Mutational analysis of a nanobody designed against ribonuclease VapC

The target was ribonuclease VapC from a Trueperaceae bacterium, possibly a single domain of the full protein. The binder was a 116-residue nanobody, numbered sequentially along its chain.

Target sequence: MNAVVDTNVLIDYLQGRDEAARELERYRVVEVSAVSAAELWAGATTEKRENVVESLLATCVVVPVDDVVAREAGWLRRTRRVRLPDAIVWATARVRGYLLVTRDEGFPADAPEVRHPYRLEP

Starting nanobody: EVKLVESGGGLVQPGGSLRLSCAASGSDISDLTAGWYRQTPGKQRDLVADIGINGRTKYGDSVKGRFTISRDNTKNTVYLQMNSLKPEDTAVYYCYGRRLLLSAYWGQGTQVTVSS

Predicted complex (target, then binder):
């Protein structure tokens, strides 16, 4: 099965966290919203980090924010009162028919496609 | 278990062409970043070319413009078309496939020798 994976889990993976590695290995293909890809690139402040981000994203499907995703994101933002970046990531998962994998607990509790795979200890 | 088998290597004169093939089994090649590295004795493997699951291609600087990577999902195979071959292209070429940043799957390698 495939999943759309949010930025925070991808960052955990890049930092070498075992919890994230185990989670991502569950999926045949990891899909990434263009919003999440942009966030990874924004955090890549060295040539070494840029190379790692490029290598990771080459093994993912980066899903663009096209008209279908944008329309769904607008609906979610209006009806579920989530911030626009979250609405876009959520809409991407809904349009693709996959789980959204995220540590962000700000998504509505009645969203069955939202998966919280682990918690990090403070 | 993912298995990669290369073919198409051999001896060729400078300026010649070869096409390498890499047939995959145990996984769909379309689910992997796949491509080739090459290695000369005593050196690390260098990227020659790869193709991401989204279809984006990447080439080493020394082969750009001369080599072309492609993928045929119906044959579960990745191809490397090598044109305008030079003696410095002589190496063992390894097919490669990878999911995420996990350990790569490697073929056994095929020798390419460019010699006058």
């Amino acid at each position: 099965m495939n999943a759309v994976v949010d930025t925070n889990v991808l960052i955990d993976y890049l930092q070498g966290r075992d919890e994230a590695a185990r989670e991502l290995e569950r999926y045949r293909v990891v899909e990434v919203s263009a919003v999440s890809a942009a966030e990874l690139w924004a955090g890549a402040t060295t040539e070494k980090r840029e190379n790692v981000v490029e290598s990771l994203l080459a093994t993912c499907v980066v899903v663009p924010v096209d008209d279908v995703v944008a329309r769904e994101a607008g609906w979610l933002r209006r009806t579920r009162r989530v911030r626009l970046p979250d609405a876009i990531v959520w809409a991407t998962a809904r349009v693709r028919g996959y789980l959204l994998v995220t540590r962000d607990e700000g998504f509505p509790a009645d969203a069955p496609e939202v998966r919280h795979p682990y918690r990090l200890e403070p | 278990e993912v298995k990669l088998v290369e073919s198409g290597g051999g001896l060729v004169q400078p300026g010649g062409s070869l096409r390498l093939s890499c047939a995959a089994s145990g996984s769909d090649i379309s689910d992997l970043t796949a491509g080739w590295y090459r290695q000369t004795p005593g050196k690390q493997r260098d990227l020659v070319a790869d193709i991401g699951i989204n279809g984006r291609t990447k080439y080493g600087d020394s082969v750009k413009g001369r080599f072309t990577i492609s993928r045929d999902n119906t044959k579960n195979t990745v191809y490397l078309q090598m044109n305008s071959l030079k003696p410095e292209d002589t190496a063992v070429y390894y097919c490669y496939g990878r999911r995420l940043l996990l350990s790569a799957y490697w073929g056994q390698g095929t020798q390419v020798t460019v010699s006058s």

The target site comprised helical residues Y13, L14, L24, E25, V52, E54, S55, L56, A58 and T59, strand residues V30 and V61, and loop residues Y27, R28, V29 and C60. All structures and outcomes were computed predictions, and nothing was measured in a laboratory. Each round mutated the running best and was compared with it. The starting design had no reliable pose, so its residues had no assignable contacts.

Round 1 made N54R in CDR2, exchanging a small amide for a long cation. The variant ranked lower, and its placement remained uncertain.

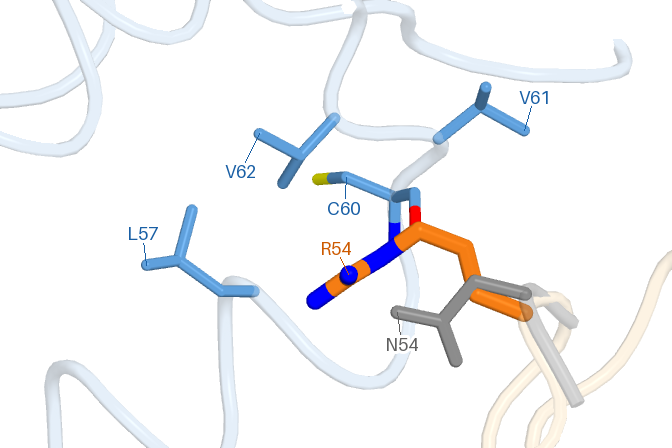
N54R near target L57, C60, V61 and V62, with the old side chain gray, the new one orange and target residues blue. Dashes in these pictures mark polar contacts in a single prediction; the text goes by what most predictions agree on, which may be fewer bonds.

Round 2 combined D28Y in CDR1 with L100Q and L101W in CDR3, removing a charge and replacing two leucines. It ranked lower, with no settled pose to show which mutation was responsible.

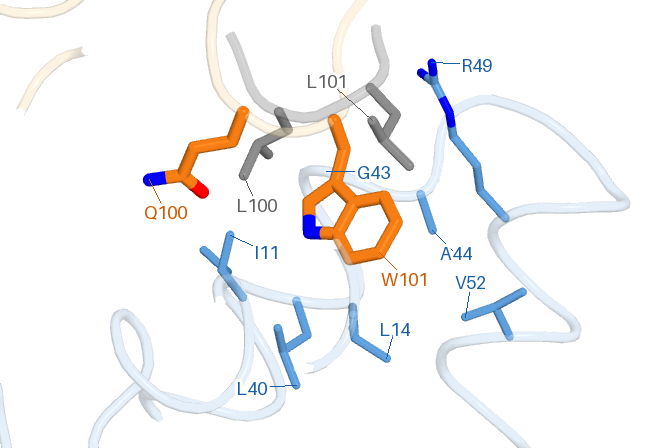
L101W and L100Q, with the old binder laid onto the new pose, near target I11, L14, L40, G43, A44, R49 and V52.

In round 3, L102M put a more flexible hydrophobic residue in CDR3. The rank was essentially unchanged, the pose stayed unresolved, and leucine was kept.

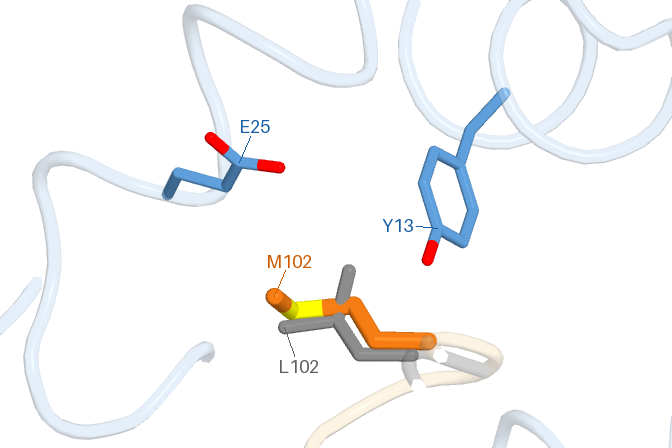
L102M with target Y13 and E25.

Round 4 replaced a CDR3 cation with an aromatic ring through R98F. This ranked lower and gave no dependable contacts to interpret.

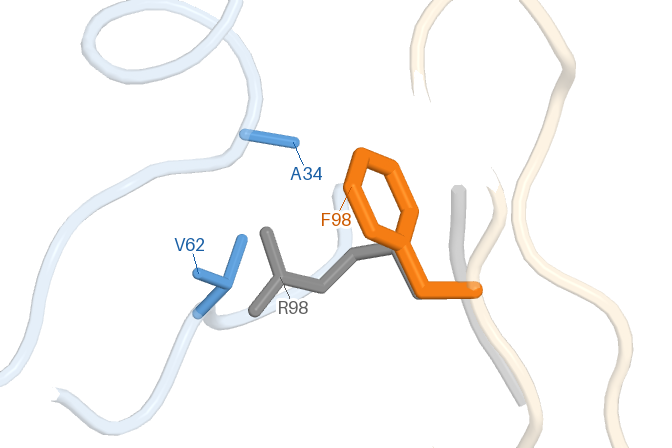
R98F, with the old binder laid onto the new pose, near target A34 and V62.

L101F, in round 5, enlarged a hydrophobic CDR3 side chain. The design ranked lower and still lacked a defined orientation.

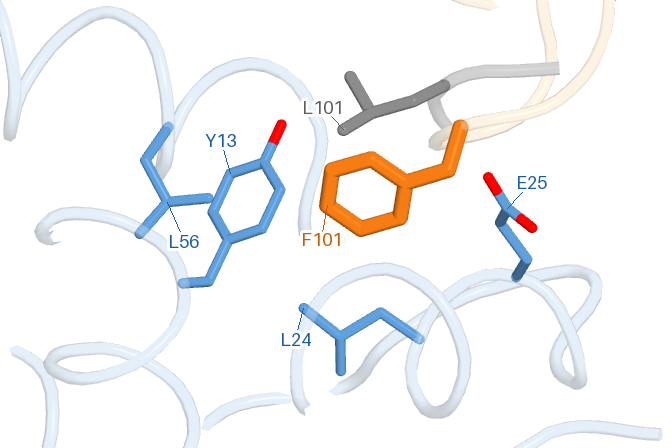
L101F, with the old binder laid onto the new pose, near target Y13, L24, E25 and L56.

Round 6 paired D31Y in CDR1 with R98N and L100I in CDR3, removing two charges and moving a side-chain branch. A lower rank followed, again without a credible complex.

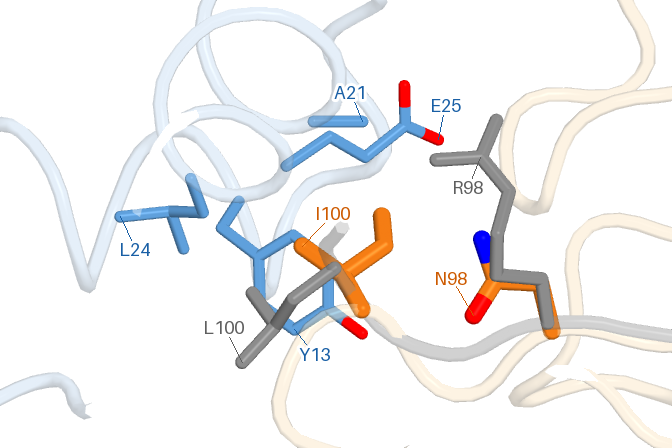
L100I and R98N, with the old binder laid onto the new pose, near target Y13, A21, L24 and E25.

Round 7 tested D31S, trading the CDR1 carboxylate for a hydroxyl. It ranked lower, for reasons the uncertain model could not reveal.

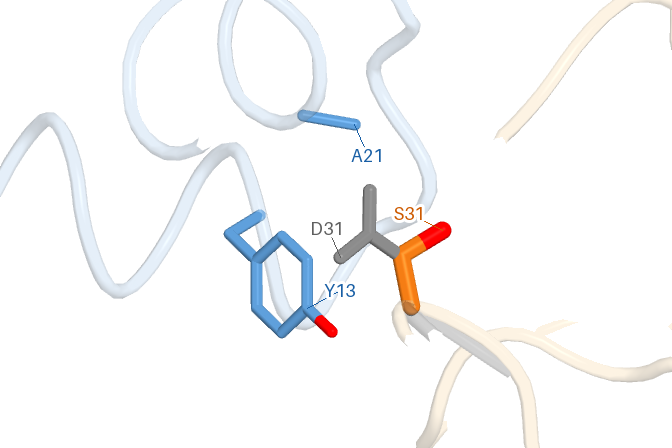
D31S, with the old binder laid onto the new pose, near target Y13 and A21.

Round 8 introduced T33Y, I53F and R98L, placing a bulky hydrophobic or aromatic residue in each CDR. The combination ranked lower and did not settle on the target.

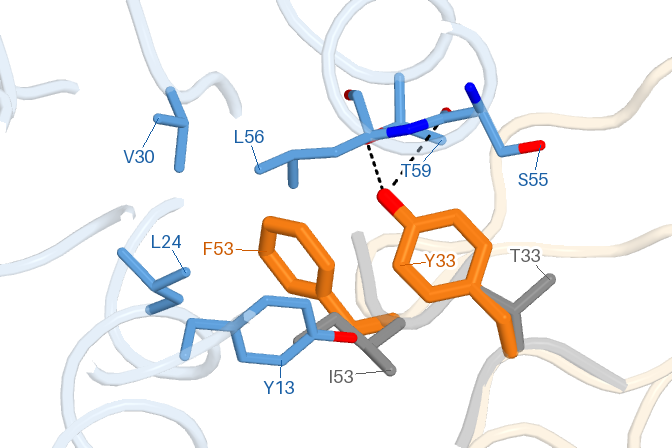
I53F and T33Y, with the old binder laid onto the new pose, near target Y13, L24, V30, S55, L56 and T59.

In round 9, D31H, R98A and L102W removed two charges and added a large ring to CDR3. This variant ranked lower, also without a reliable placement.

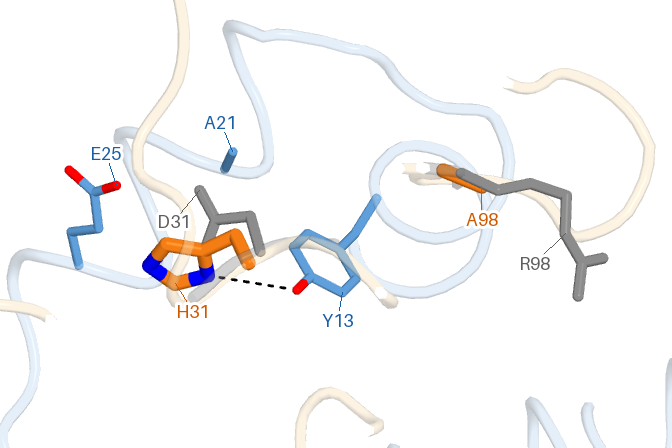
D31H and R98A, with the old binder laid onto the new pose, near target Y13, A21 and E25.

Round 10 made I53L in CDR2, preserving size while moving the branch one carbon away from the backbone. The design ranked far higher and became the running best. It adopted a defined pose, with L53 resting against target V29, T59, C60 and V61 and forming a main-chain hydrogen bond with the backbone of target A58. Leucine's shape may have let the side chain fill this largely nonpolar patch while the two backbones came together.

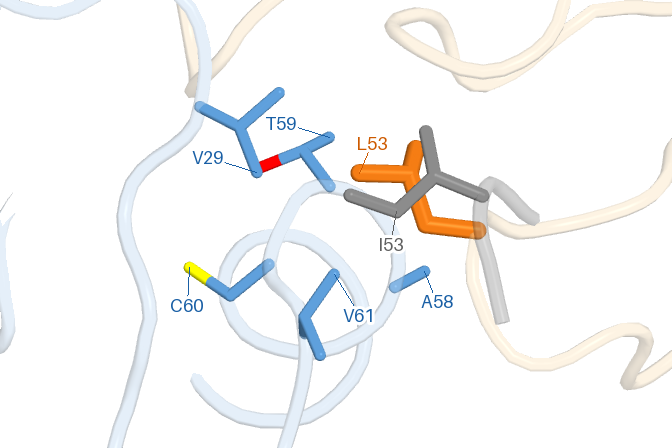
I53L with target V29, A58, T59, C60 and V61.

Round 11 made G52V at the neighbouring CDR2 glycine, which grazed target A58. The variant ranked far lower and lost the defined pose. A branched side chain was probably too bulky where the chains approached so closely.

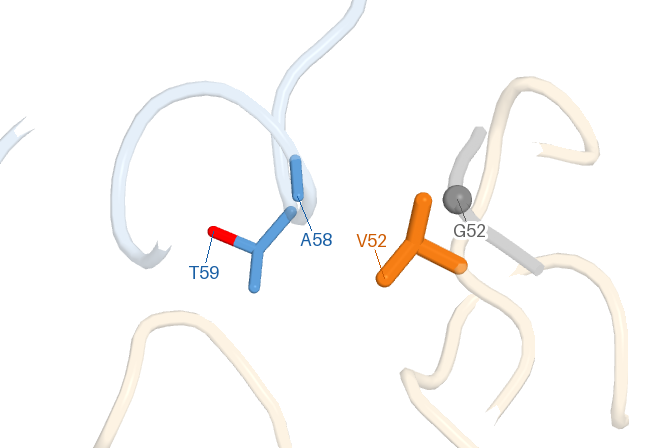
G52V with target A58 and T59.

Round 12 revisited N54R, now with binder N54 lightly touching target C60, V61 and V62. It ranked far lower, and the placement became unreliable. A long, charged side chain may have been ill suited to this nonpolar stretch, although such faint contacts did not explain the size of the drop.

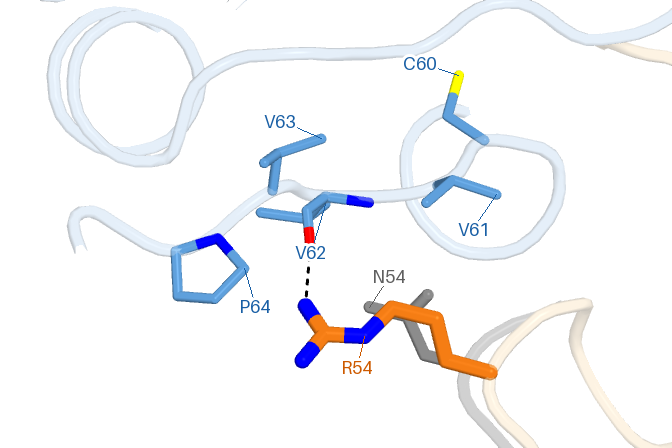
N54R with target C60, V61, V62, V63 and P64.

Round 13 combined N54V, R98K and R99K. Binder N54 lay at the edge of target C60 to V62, R98 brushed target S55 and T59, and R99 hydrogen-bonded to the backbone of target Y27. The result ranked far lower, with no trustworthy pose. Lysine kept the charge but lacked arginine's broad hydrogen-bonding group, a possible cause that could not be separated from N54V.

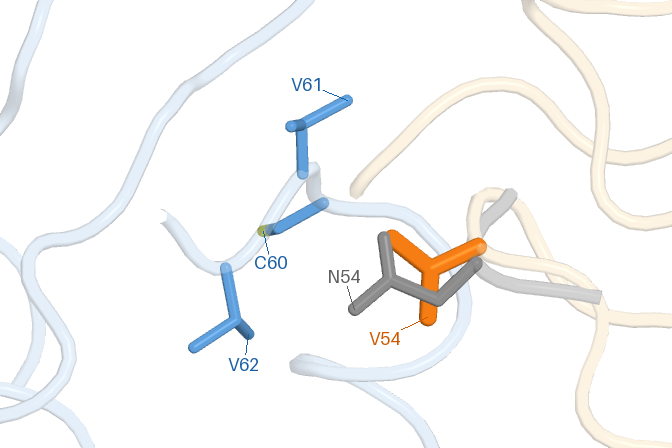
N54V, with the variant laid onto the earlier design's pose, near target C60, V61 and V62.

Round 14 made L100P. This CDR3 leucine nestled against target Y13, L24 and V30, and its backbone hydrogen-bonded to target T59. The mutation ranked far lower and left the pose undefined. Proline probably failed to reach the hydrophobic cluster, while also constraining the loop and removing a backbone NH.

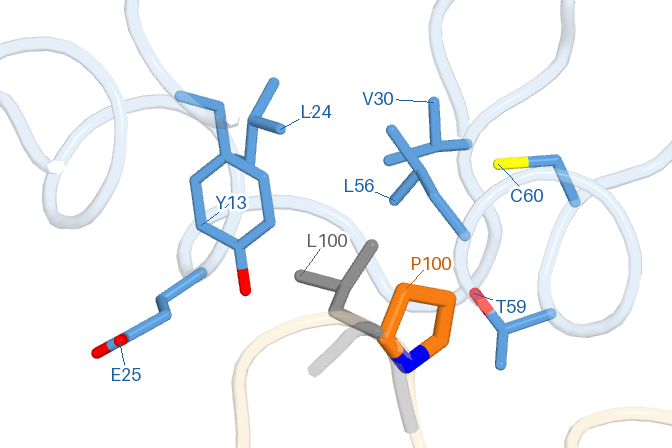
L100P, with the variant laid onto the earlier design's pose, near target Y13, L24, E25, V30, L56, T59 and C60.

In round 15, R56S shortened a CDR2 arginine that made only marginal contact with target E54. The design ranked far lower and could no longer be placed reliably. Lost attraction to the glutamate may have contributed, but the contact alone did not account for so large an effect.

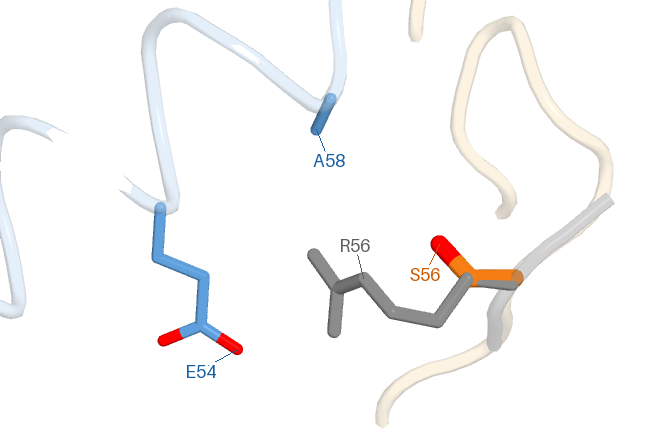
R56S, with the variant laid onto the earlier design's pose, near target E54 and A58.

Round 16 tested R98K alone, at the arginine that skimmed target S55 and T59. It ranked lower. The pose survived, with K98 retaining only a slight contact with target T59, which suggested that arginine's reach or shape mattered beyond its charge. R98K by itself therefore did not explain the lost pose in round 13.

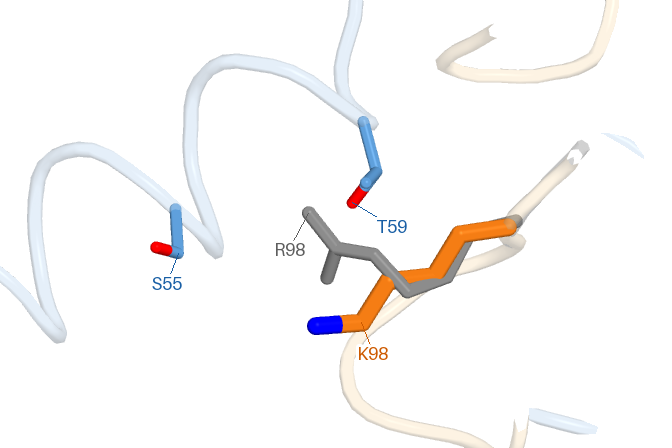
R98K with target S55 and T59.

Round 17 made D31E, N54W and L102R. Binder D31 lay against target R28 and V29 and formed a salt bridge with that arginine, N54 bordered target C60 to V62, and L102 leaned on target E25. The variant ranked far lower, and its pose was unresolved. A lengthened acid could have disturbed the salt bridge, or tryptophan could have crowded CDR2, but no mutation was isolated.

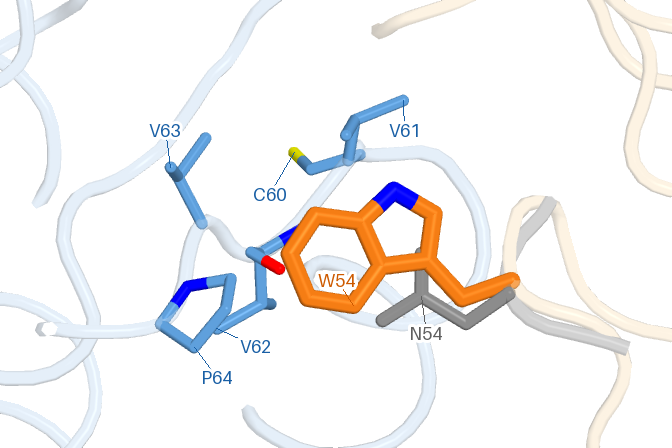
N54W, with the variant laid onto the earlier design's pose, near target C60, V61, V62, V63 and P64.

Round 18 combined G52A with S103T and A104E in CDR3. Binder G52 only just reached target A58, and the other two positions had no persistent contacts. The design ranked higher, and all three mutations entered the running best. Binder A52 now sat against target A58 and T103 hydrogen-bonded to target E25, while E104 made no lasting contact. Binder N54 gained packing and a backbone hydrogen bond with target A58, and L102 met target Y13. Meanwhile, binder T33 lost a hydrogen bond to the target A58 backbone, and L53 withdrew from target C60 and V61. A methyl group apparently fitted where valine had not, though the gain could not be assigned to any one mutation.

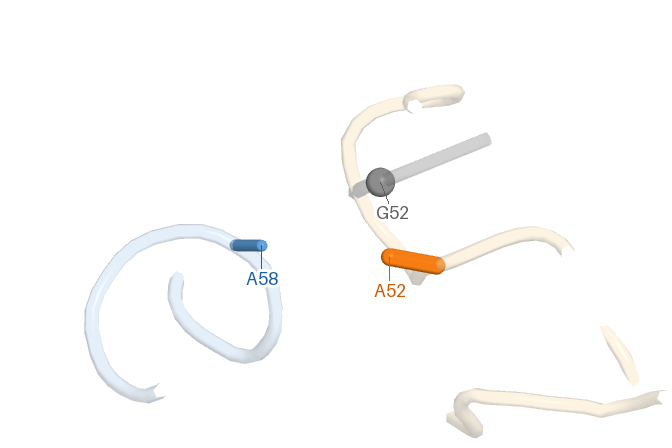
G52A with target A58.

Round 19 made T33L in CDR1, where threonine was in slight contact with target T59. It ranked far higher and became the running best. L33 touched target A58 and T59 only lightly, but other contacts shifted. Binder L53 returned to target C60, R98 hydrogen-bonded to the backbone of target S55, and the L100 backbone hydrogen-bonded to target T59. Binder N54 gave up its packing and hydrogen bond with target A58, and R56 its packing against target E54. Leucine probably acted indirectly, by improving how the neighbouring loops were seated.

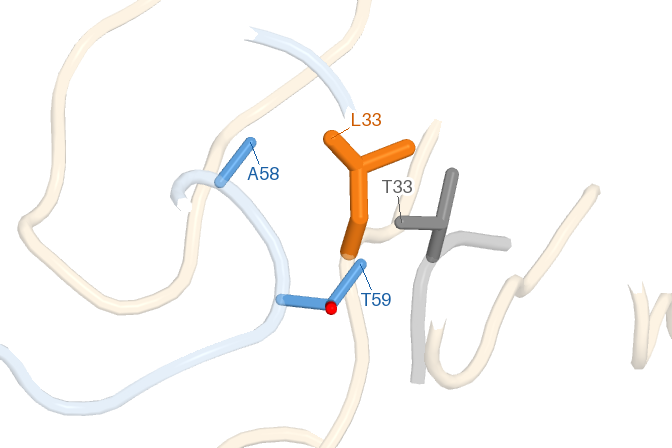
T33L with target A58 and T59.

The best design overall carried T33L, G52A, I53L, S103T and A104E. It ranked far higher than the start, and its interface was predicted with confidence.

Final nanobody: EVKLVESGGGLVQPGGSLRLSCAASGSDISDLLAGWYRQTPGKQRDLVADIALNGRTKYGDSVKGRFTISRDNTKNTVYLQMNSLKPEDTAVYYCYGRRLLLTEYWGQGTQVTVSS

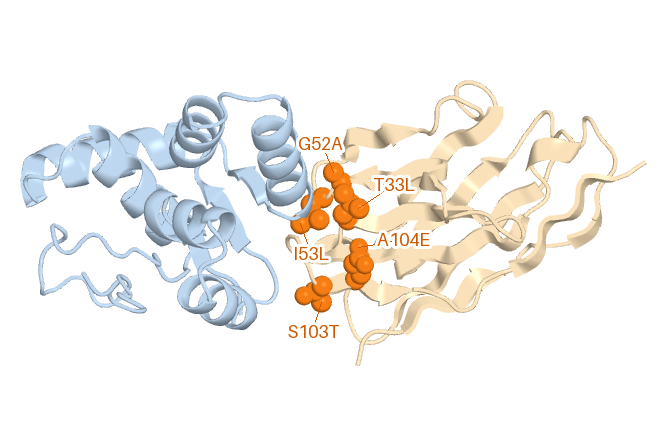
The final complex, with the target pale blue, the binder pale orange and side chains differing from the start as orange spheres.

The predictions favored two hydrophobic anchors. In CDR2, binder L53 lay on target T59 and C60 and bonded to the target A58 backbone, with a small A52 alongside and a nonpolar L33 nearby in CDR1. In CDR3, binder L100 covered target Y13, L24 and V30, while L101 covered target Y13, S55 and L56. Their backbones hydrogen-bonded to target T59 and Y13, respectively.

Around these anchors, the predictions favored complementary polar groups. Binder aspartates D28 and D31 paired with target R28, and binder K58 with target E54. Binder R99 formed a salt bridge with target E25 and hydrogen-bonded to the backbones of target L24, Y27 and R28. Binder R98 reached the target S55 backbone, and the T103 hydrogen bond engaged target E25.

Single mutations argued against isoleucine at binder position 53, valine at 52, arginine at 54, serine at 56, lysine or phenylalanine at 98, and proline at 100. Serine at 31 and phenylalanine at 101 were also disfavored, though tested only before a pose had emerged. Overall, the predictions favored well-fitted aliphatic side chains at the centre, closely approaching backbones, and preserved charges at the rim.